# Fitting a minibinder to a surface of charged and nonpolar side chains

When charged and nonpolar side chains sit side by side, a binder faces a chemical problem. Covering the nonpolar ones is favorable, but it can also strip water from the neighboring charges, which then need new partners. The site considered here, on a putative pre-16S rRNA nuclease from Anaeromyxobacter sp., posed this problem: leucine, valine and tryptophan lay among aspartates, glutamates and arginines.

The target sequence, possibly a single domain of the protein, was: MRYLGLDLGRARIGLALADDVLRTARPLSVVRHRTREADLASIAATLREWEVGTAVVGLPLNMDGSEGASARYARAFAEELARATGVPVELFDERLSTFEAESRLREQGFSARELRGRVDAEAAAVILQGWLDGRHA

The starting design, a helical minibinder of 68 residues, was: QEFTVEQAERAEDPLAFFRELKAEIESGPYSPKVRSALAYYDEHVKAGGLTPEQLRAVAKRLVELMQQ

Folding the sequences together gives this model.
């Protein structure tokens, strides 16, 4: 079974992919945000292409654990994606995922310019990996 | 050519076994599901860093899909 991680940003959506054999999330791609409808269609196509069995959407809670506008948007997006595709969609608390993603890329030697094009997909990989690690037995 | 789960689990050279599976899948009448799985795992194999145990697990999964 494959898993898709999503980091819903203002301008871009980061995508990451993993499966149940390797259980290692990797950055897949970045999709430019357009309309909600176009974004849902793009993600649905990716779910079909990779035959994803579960999608994981980052839930950007406030640092105190409350839900703001971004978290409410992510929850609504996840609900619509599940309805439109029939693929189970889960939310995962992603507080600090962007910071961790930037740190990982810098440790790999990427410059600030290179980070700009990569951090969204790496953030999605951090989200997905966190979800995988929490579900293992 | 016939591939089995036991061969995948016991492969002494699992990278070579994976390459045989890749050739068979690419040339054979396999479903889009099997081809998609190959594409996914081939990217990990190309990146390197998989242990022999991980490569055997990948090969086992591919054989299981090929038999469906």
């Amino acid at each position: 079974m494959r898993y898709l991680g999503l980091d819903l940003g203002r301008a871009r959506i980061g995508l990451a992919l993993a499966d149940d054999v390797l259980r290692t999330a990797r950055p897949l791609s970045v999709v430019r945000h357009r309309t909600r409808e176009a974004d849902l269609a793009s993600i649905a196509a990716t779910l079909r292409e990779w035959e994803v069995g579960t999608a994981v959407v980052g839930l950007p809670l406030n640092m105190d654990g409350s839900e703001g506008a971004s978290a409410r948007y992510a929850r609504a997006f996840a609900e619509e994606l599940a309805r439109a595709t029939g693929v189970p969609v889960e939310l995962f608390d992603e507080r600090l995922s962007t910071f961790e993603a930037e740190s990982r890329l810098r440790e790999q030697g990427f410059s600030a310019r290179e980070l700009r094009g990569r951090v969204d997909a790496e953030a999605a990989a951090v989200i997905l990996q966190g979800w995988l690690d929490g579900r293992h037995a | 050519q016939e591939f089995t789960v036991e061969q995948a689990e016991r492969a002494e050279d699992p990278l070579a076994f994976f390459r045989e599976l890749k050739a068979e899948i690419e040339s054979g009448p396999y479903s889009p599901k099997v081809r998609s799985a190959l594409a996914y795992y081939d990217e990990h194999v190309k990146a390197g860093g998989l242990t022999p145990e991980q490569l055997r697990a990948v090969a086992k999964r591919l054989v299981e899909l090929m038999q469906q």

All structures and outcomes were computed rather than measured, with each change judged from its predicted interface. Each step made one change to the template, meaning the best design up to that point.

## 1. Arg61 to Lys

Relative to the template, changing Arg61 to Lys made the predicted interaction neither stronger nor weaker. From the binder's fourth helix, arginine had formed a salt bridge with target Asp20 and rested against Val21. Lysine kept the Val21 contact and the positive charge but lost the bridge, which suggested that this particular pairing was dispensable. The template kept arginine.

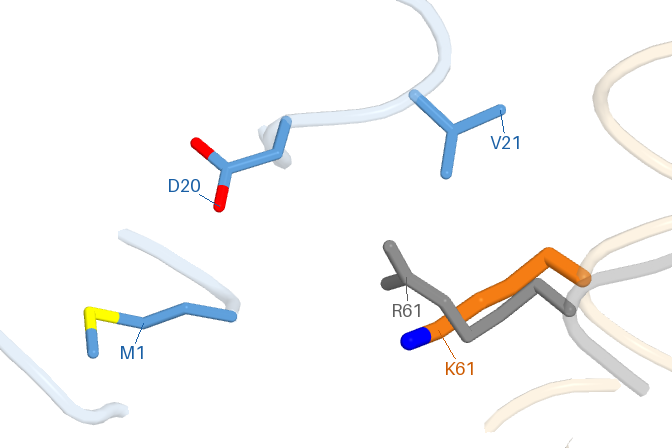
Arg61 to Lys, with the old side chain in gray, the new one in orange, and target Met1, Asp20 and Val21 in blue. These views use one predicted model apiece and draw its polar contacts as dashes; the discussion ignores those that don't recur across predictions.

## 2. Tyr41 to Glu

The Tyr41 to Glu variant was set against the template, and its predicted binding was far inferior. Tyrosine, in the third helix, had hydrogen-bonded to target Asp19 while lying against Asp19, Val21 and Leu22. The variant could not be placed reliably on the target. Plausibly, glutamate both removed the ring covering the nonpolar residues and brought a negative charge toward Asp19. Tyrosine stayed.

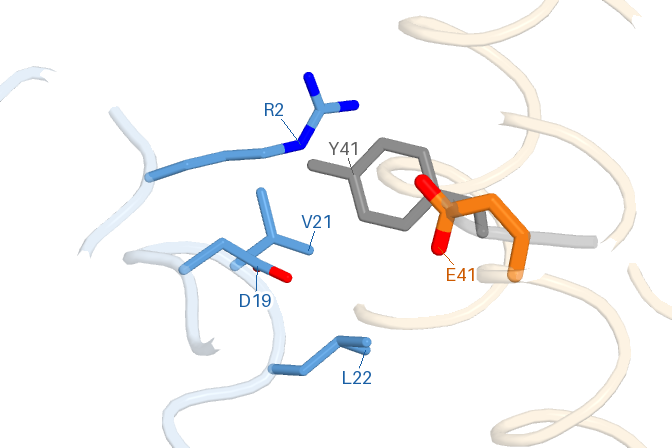
Tyr41 to Glu, with target Arg2, Asp19, Val21 and Leu22.

## 3. Tyr40 to Asp

Following the change of Tyr40 to Asp, the binder was predicted to bind far more strongly. This third-helix tyrosine had touched target Leu17, Ala18, Asp19 and Trp50, with a hydrogen bond to the Asp19 backbone. Aspartate still touched Trp50 and formed a salt bridge with target Arg26, although it sat near the like charge of Asp19. Elsewhere, binder Glu43 gained contact with target Arg26, and binder Leu50 with target Leu22.

The new charge pair, perhaps helped by closer seating around a smaller side chain, apparently outweighed the lost ring and any repulsion. Asp40 was carried forward.

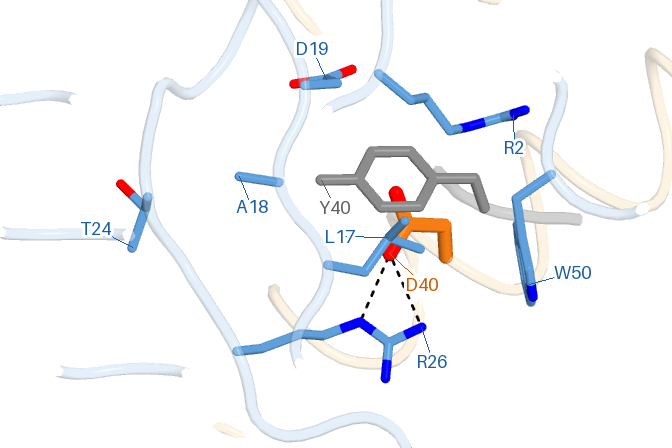
Tyr40 to Asp, with target Leu17, Ala18, Asp19, Arg26 and Trp50.

## 4. Tyr41 to Trp

It seemed that changing Tyr41 to Trp left the predicted affinity lower. In this template, tyrosine hydrogen-bonded to target Asp19 and touched Asp19 and Leu22. Tryptophan did the same and also reached Val21. Meanwhile, binder Asp40 gained a salt bridge to target Arg2, and binder Arg61 lost its bridge to Asp20. The larger ring may have disturbed the fit, but these exchanges did not clearly explain the decline. Tyrosine was retained.

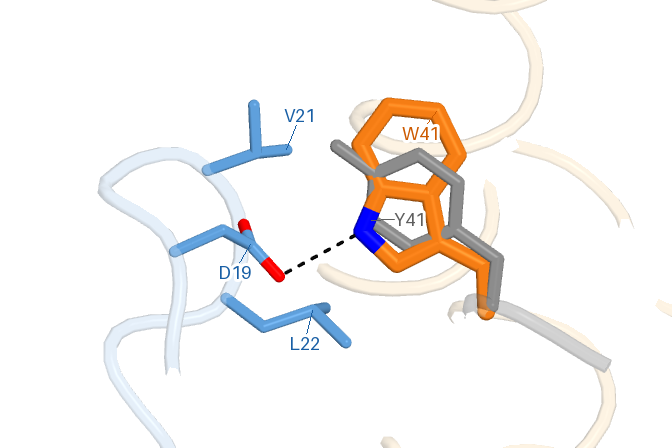
Tyr41 to Trp, with target Asp19, Val21 and Leu22.

## 5. Ser36 to Asp

Consider Ser36 to Asp. It made no appreciable difference to predicted binding. Serine, in the third helix, had only grazed target Arg2 and Trp50, whereas aspartate settled against Trp50. A carboxylate gains little from an aromatic surface and is costly to take out of water, which may be why closer contact brought no benefit. The change was not adopted.

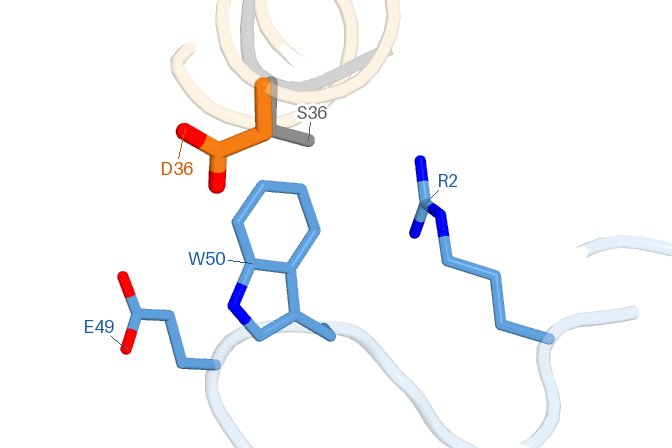
Ser36 to Asp, with target Arg2, Glu49 and Trp50.

## 6. His44 to Phe

Carrying His44 to Phe, the binder was expected to attach far less firmly. Histidine, in the third helix, had nestled against target Leu22, Thr24 and Arg26. No dependable arrangement of the complex emerged with phenylalanine. Its ring is larger and lacks histidine's nitrogens, so it may have matched this partly polar spot poorly. Histidine stayed.

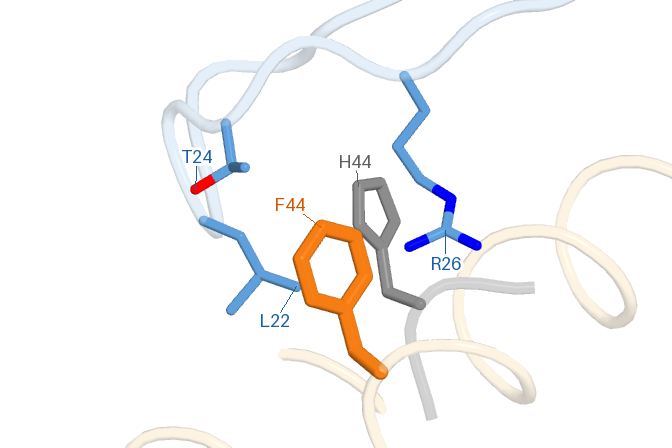
His44 to Phe, with target Leu22, Thr24 and Arg26.

## 7. Asp40 to Leu

Relative to the template, changing Asp40 to Leu made the modelled interaction much weaker. Leucine touched target Asp19 but gave up the salt bridge to Arg26 and the contact with Trp50. Removing the like charge beside Asp19 was evidently poor compensation. Together with the earlier tyrosine, this suggested that the position needed a polar partner for Arg26 more than nonpolar bulk. Aspartate was kept.

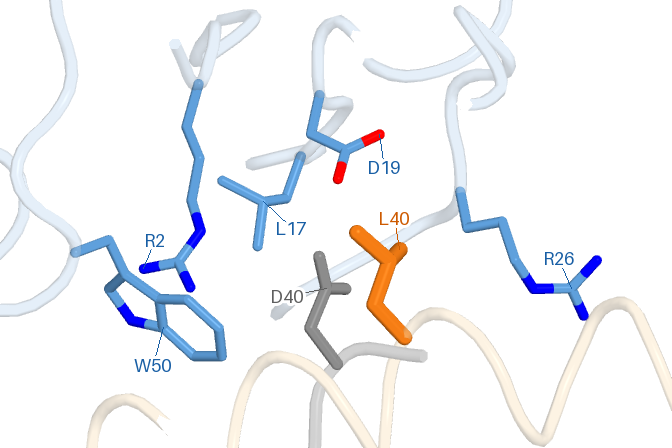
Asp40 to Leu, with target Leu17, Asp19, Arg26 and Trp50.

## 8. Ser36 to Ile

The Ser36 to Ile variant was compared with the template, and its computed binding was superior. Where serine had scarcely reached target Arg2 and Trp50, isoleucine lay against Trp50 and Glu51. Binder Ala39, a helical turn away, also came into contact with Trp50. Since aspartate had touched the same tryptophan without benefit, the gain probably came from offering it a compact hydrocarbon surface. Ile36 joined Asp40 in the template.

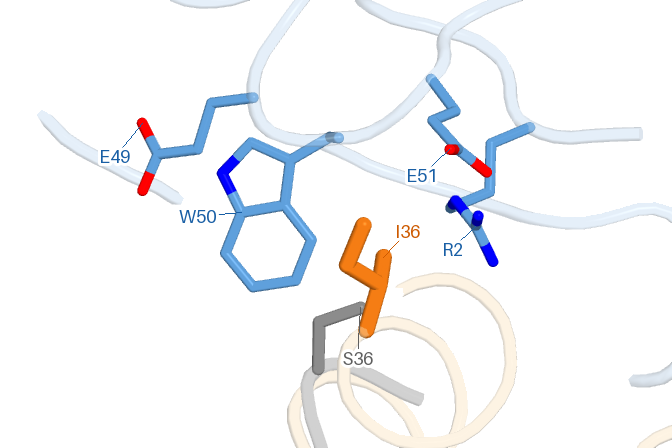
Ser36 to Ile, with target Arg2, Glu49, Trp50 and Glu51.

## 9. His44 to Glu

Following the change of His44 to Glu, the binder was predicted to bind much more weakly. Glutamate kept histidine's contact with target Leu22 but lost Thr24 and Arg26, forming no salt bridge with that arginine. Binder Ile36, Ala39 and Asp40 also parted from target Glu51, Trp50 and Leu17, respectively. A poor local fit seemed to have loosened the helix along its length. The change was discarded.

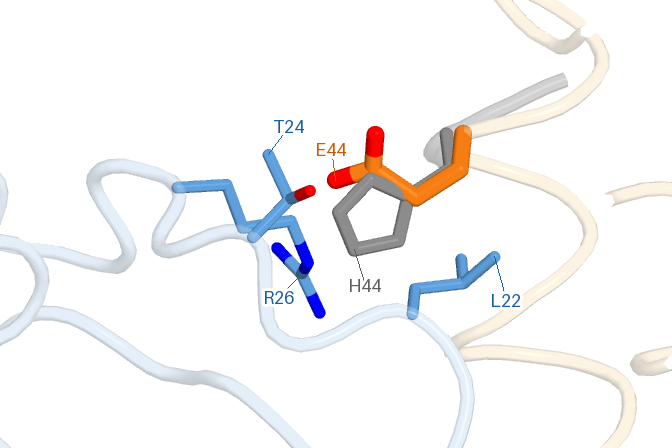
His44 to Glu, with target Leu22, Thr24 and Arg26.

## 10. Arg61 to Phe

It appeared that changing Arg61 to Phe left the computed affinity far lower. Arginine had paired with target Asp20 and touched Val21, but the variant's position on the target was too uncertain to assign contacts. Lysine had lost the same bridge harmlessly, so the likelier trouble was a rigid, nonpolar ring replacing a flexible, positive chain beside an acid. Arginine remained.

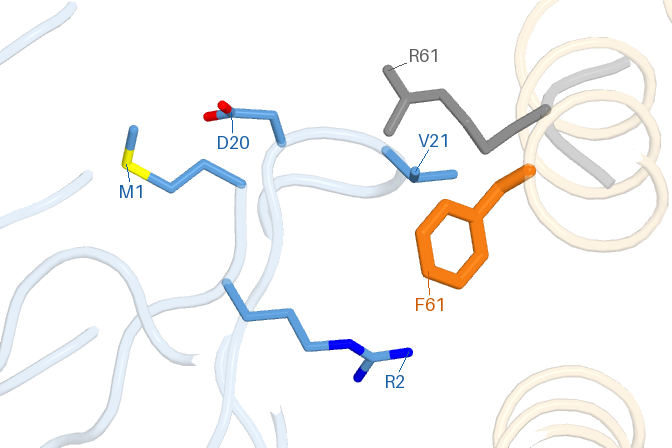
Arg61 to Phe, with target Met1, Arg2, Asp20 and Val21.

## 11. His44 to Lys

Take His44 to Lys. It hurt predicted binding badly. Like histidine, lysine touched target Leu22 and Arg26. It also formed a salt bridge with Asp19 and traded packing against Thr24 for a hydrogen bond to its backbone. However, binder Ile36 lost target Glu51, and binder Asp40 lost target Trp50. The attractive local bonds may have come at the expense of the helix's overall seating. Histidine was retained.

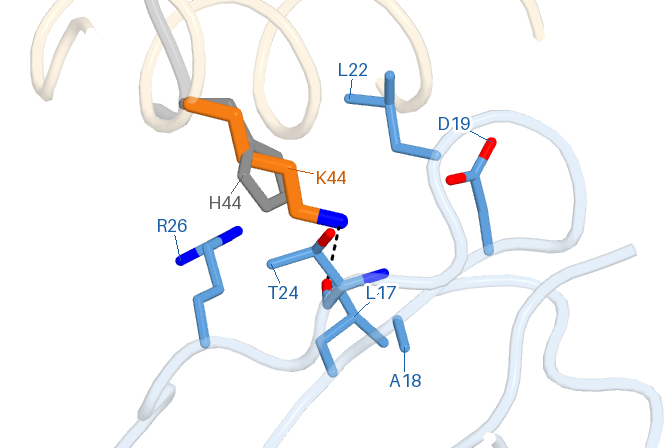
His44 to Lys, with target Asp19, Leu22, Thr24 and Arg26.

## 12. Lys33 to Arg

Carrying Lys33 to Arg, the binder was expected to attach with about equal firmness. In this template, the third-helix lysine formed a salt bridge with target Glu51, and arginine reproduced it. Either long, positive side chain seemed adequate for the job. The template kept lysine.

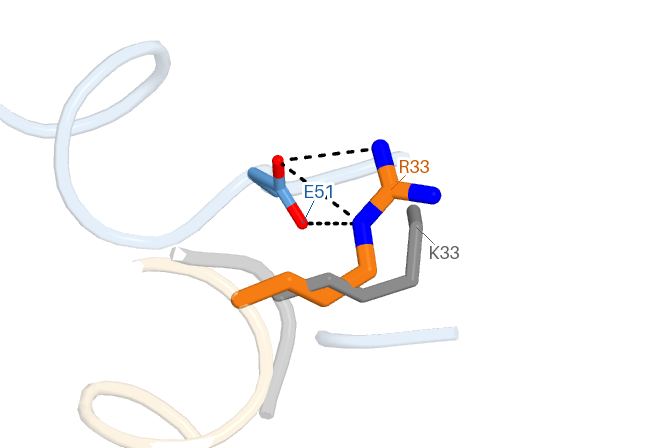
Lys33 to Arg, with target Glu51.

## 13. Ala57 to Val

Relative to the template, changing Ala57 to Val made the predicted interaction weaker. At this fourth-helix position, both residues merely brushed target Val21. With valine, however, binder Tyr41 lost contact with Val21, and binder Arg61 lost its salt bridge to target Asp20. The added bulk may have unsettled these neighbors while contributing no useful packing of its own. Alanine stayed.

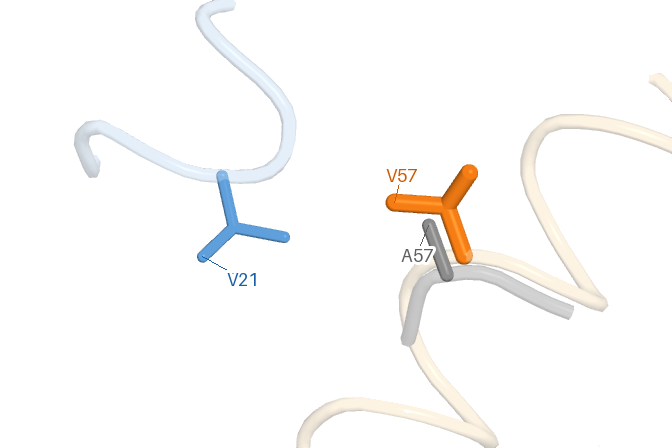
Ala57 to Val, with target Val21.

## 14. Ile36 to Tyr

The Ile36 to Tyr variant was set against the template, and its modelled binding was far inferior. Isoleucine had touched target Trp50 and Glu51. With tyrosine the binder shifted, and the new side chain met target Leu17, Arg26, Leu28 and Trp50, hydrogen-bonding to the backbone of Arg26 and Pro27.

Binder Glu43 gained a salt bridge to target Arg26, while binder Lys33 reached Trp50 and approached the like charge of target Arg2. Binder Ala39 and Asp40 both lost Trp50, and Asp40 also lost Leu17. The large ring apparently won its contacts by displacing a better arrangement. Isoleucine was kept.

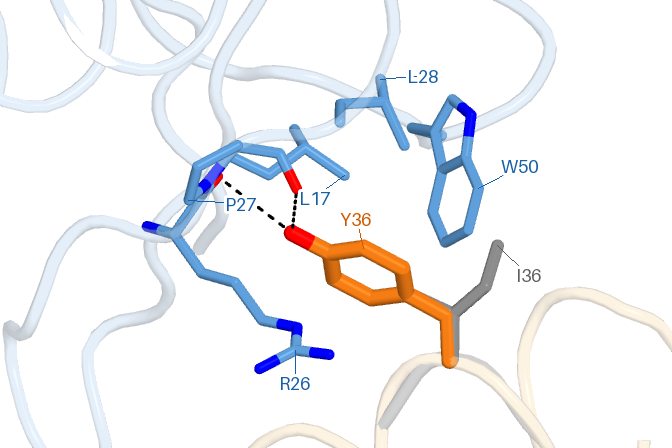
Ile36 to Tyr, with the old binder laid onto the new pose, beside target Leu17, Arg26, Pro27, Leu28 and Trp50.

## 15. Ala57 to Glu

Following the change of Ala57 to Glu, the binder was predicted to bind more weakly. Glutamate, like alanine, made only glancing contact with target Val21, so the contacts did not explain the result. Taken with valine, it hinted at a preference for a small residue. The change was dropped.

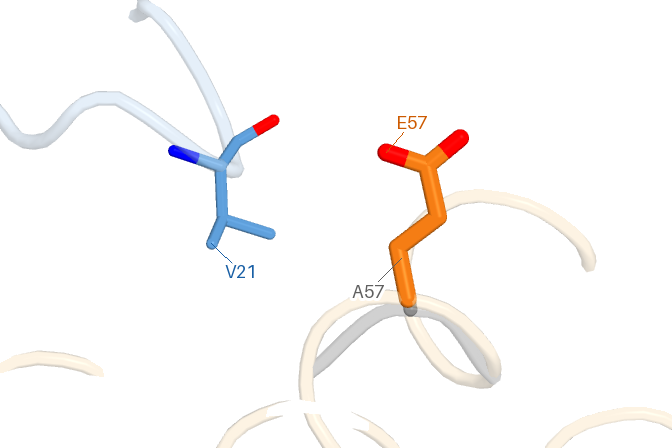
Ala57 to Glu, with target Val21.

## 16. Ile36 to Arg

It seemed that changing Ile36 to Arg left the expected affinity lower. Arginine still touched target Trp50, but exchanged isoleucine's Glu51 contact for packing against Glu49 and a hydrogen bond to its backbone. Binder Ala39 lost target Trp50, and binder Asp40 lost target Leu17. Tyrosine had caused those losses too, suggesting that large residues here kept the helix from lying snugly. Isoleucine remained.

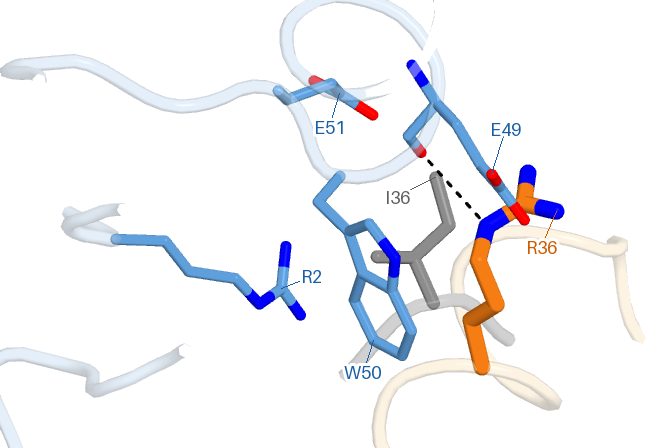
Ile36 to Arg, with target Arg2, Glu49, Trp50 and Glu51.

## 17. Asp40 to Asn

Consider Asp40 to Asn. It hurt predicted binding. Asparagine preserved the contacts with target Leu17 and Trp50 and removed the like charge near Asp19, but it offered Arg26 a hydrogen bond in place of a salt bridge. Because aspartate and asparagine have nearly the same shape, this comparison pointed to the value of the negative charge itself. Aspartate stayed.

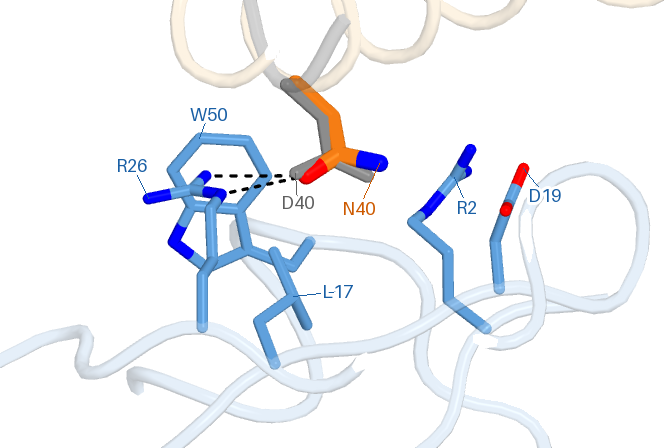
Asp40 to Asn, with target Leu17, Asp19, Arg26 and Trp50.

## 18. Val58 to Trp

Carrying Val58 to Trp, the binder was expected to attach much less firmly. Valine, in the fourth helix, had touched target Leu22, as had binder Tyr41, His44, Leu50 and Gln54. The variant yielded no trustworthy placement on the target. Tryptophan was probably too large for the already crowded space around that leucine. Valine was retained.

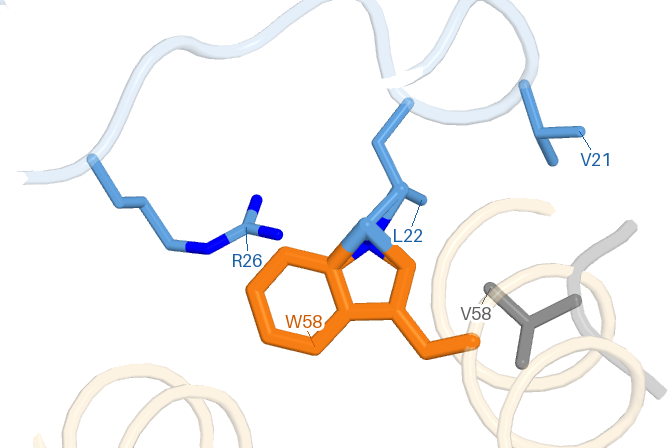
Val58 to Trp, with target Val21, Leu22 and Arg26.

## 19. Tyr41 to Leu

Relative to the template, changing Tyr41 to Leu made the predicted interaction far weaker. Leucine lost the hydrogen bond to target Asp19 and only skimmed Asp19, Val21 and Leu22, against which tyrosine had lain closely. Nonpolar character alone seemed insufficient without the ring's reach and a hydrogen-bond donor. Tryptophan, which offered both, had suffered less than leucine or glutamate. Tyrosine was kept.

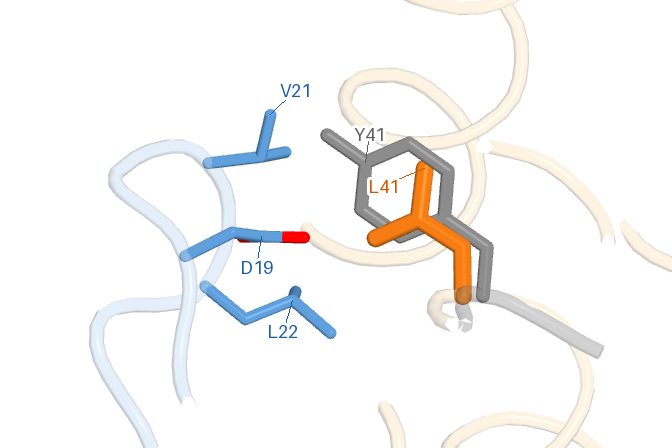
Tyr41 to Leu, with target Asp19, Val21 and Leu22.

## What this target wants from a binder

The best design carried Tyr40 to Asp and Ser36 to Ile. Its interface was modelled with confidence, and its predicted binding was far better than that of the starting design.

Its sequence was: QEFTVEQAERAEDPLAFFRELKAEIESGPYSPKVRIALADYDEHVKAGGLTPEQLRAVAKRLVELMQQ

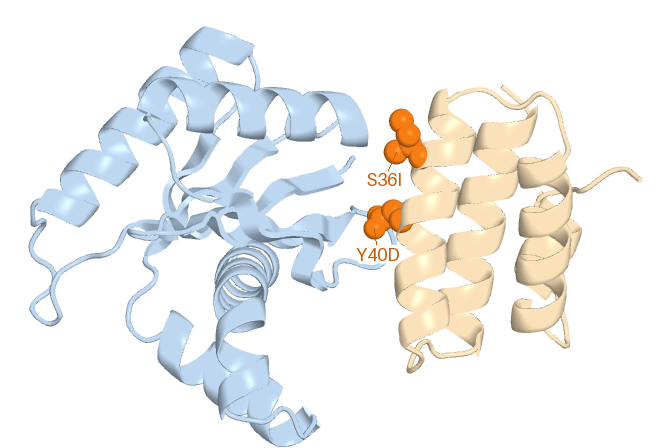
The whole final complex, with the target in pale blue, the binder in pale orange, and the changed side chains, Ile36 and Asp40, as orange spheres.

The binder's third helix carried most of the interface. There the predictions favored a compact nonpolar residue, isoleucine, at position 36 against target Trp50, and a short acid, aspartate, at position 40 to pair with target Arg26. They favored tyrosine at position 41, bonding to target Asp19 while covering Val21 and Leu22. At position 44, histidine suited target Leu22, Thr24 and Arg26 far better than the aromatic, acidic or basic replacement tried.

In the fourth helix, the predictions favored a small alanine at position 57 and a modest valine at 58, facing target Val21 and Leu22, respectively. Either lysine or arginine served at binder positions 33 and 61, near the target's acids.

The predictions argued against large side chains at binder positions 36 and 58, uncharged residues at 40, added bulk at 57, a nonpolar ring at 61, and replacing Tyr41 or His44. Extra hydrogen bonds or salt bridges did not rescue changes that cost contacts elsewhere. The favored side chains matched the chemistry facing them while leaving their neighbors seated on the target.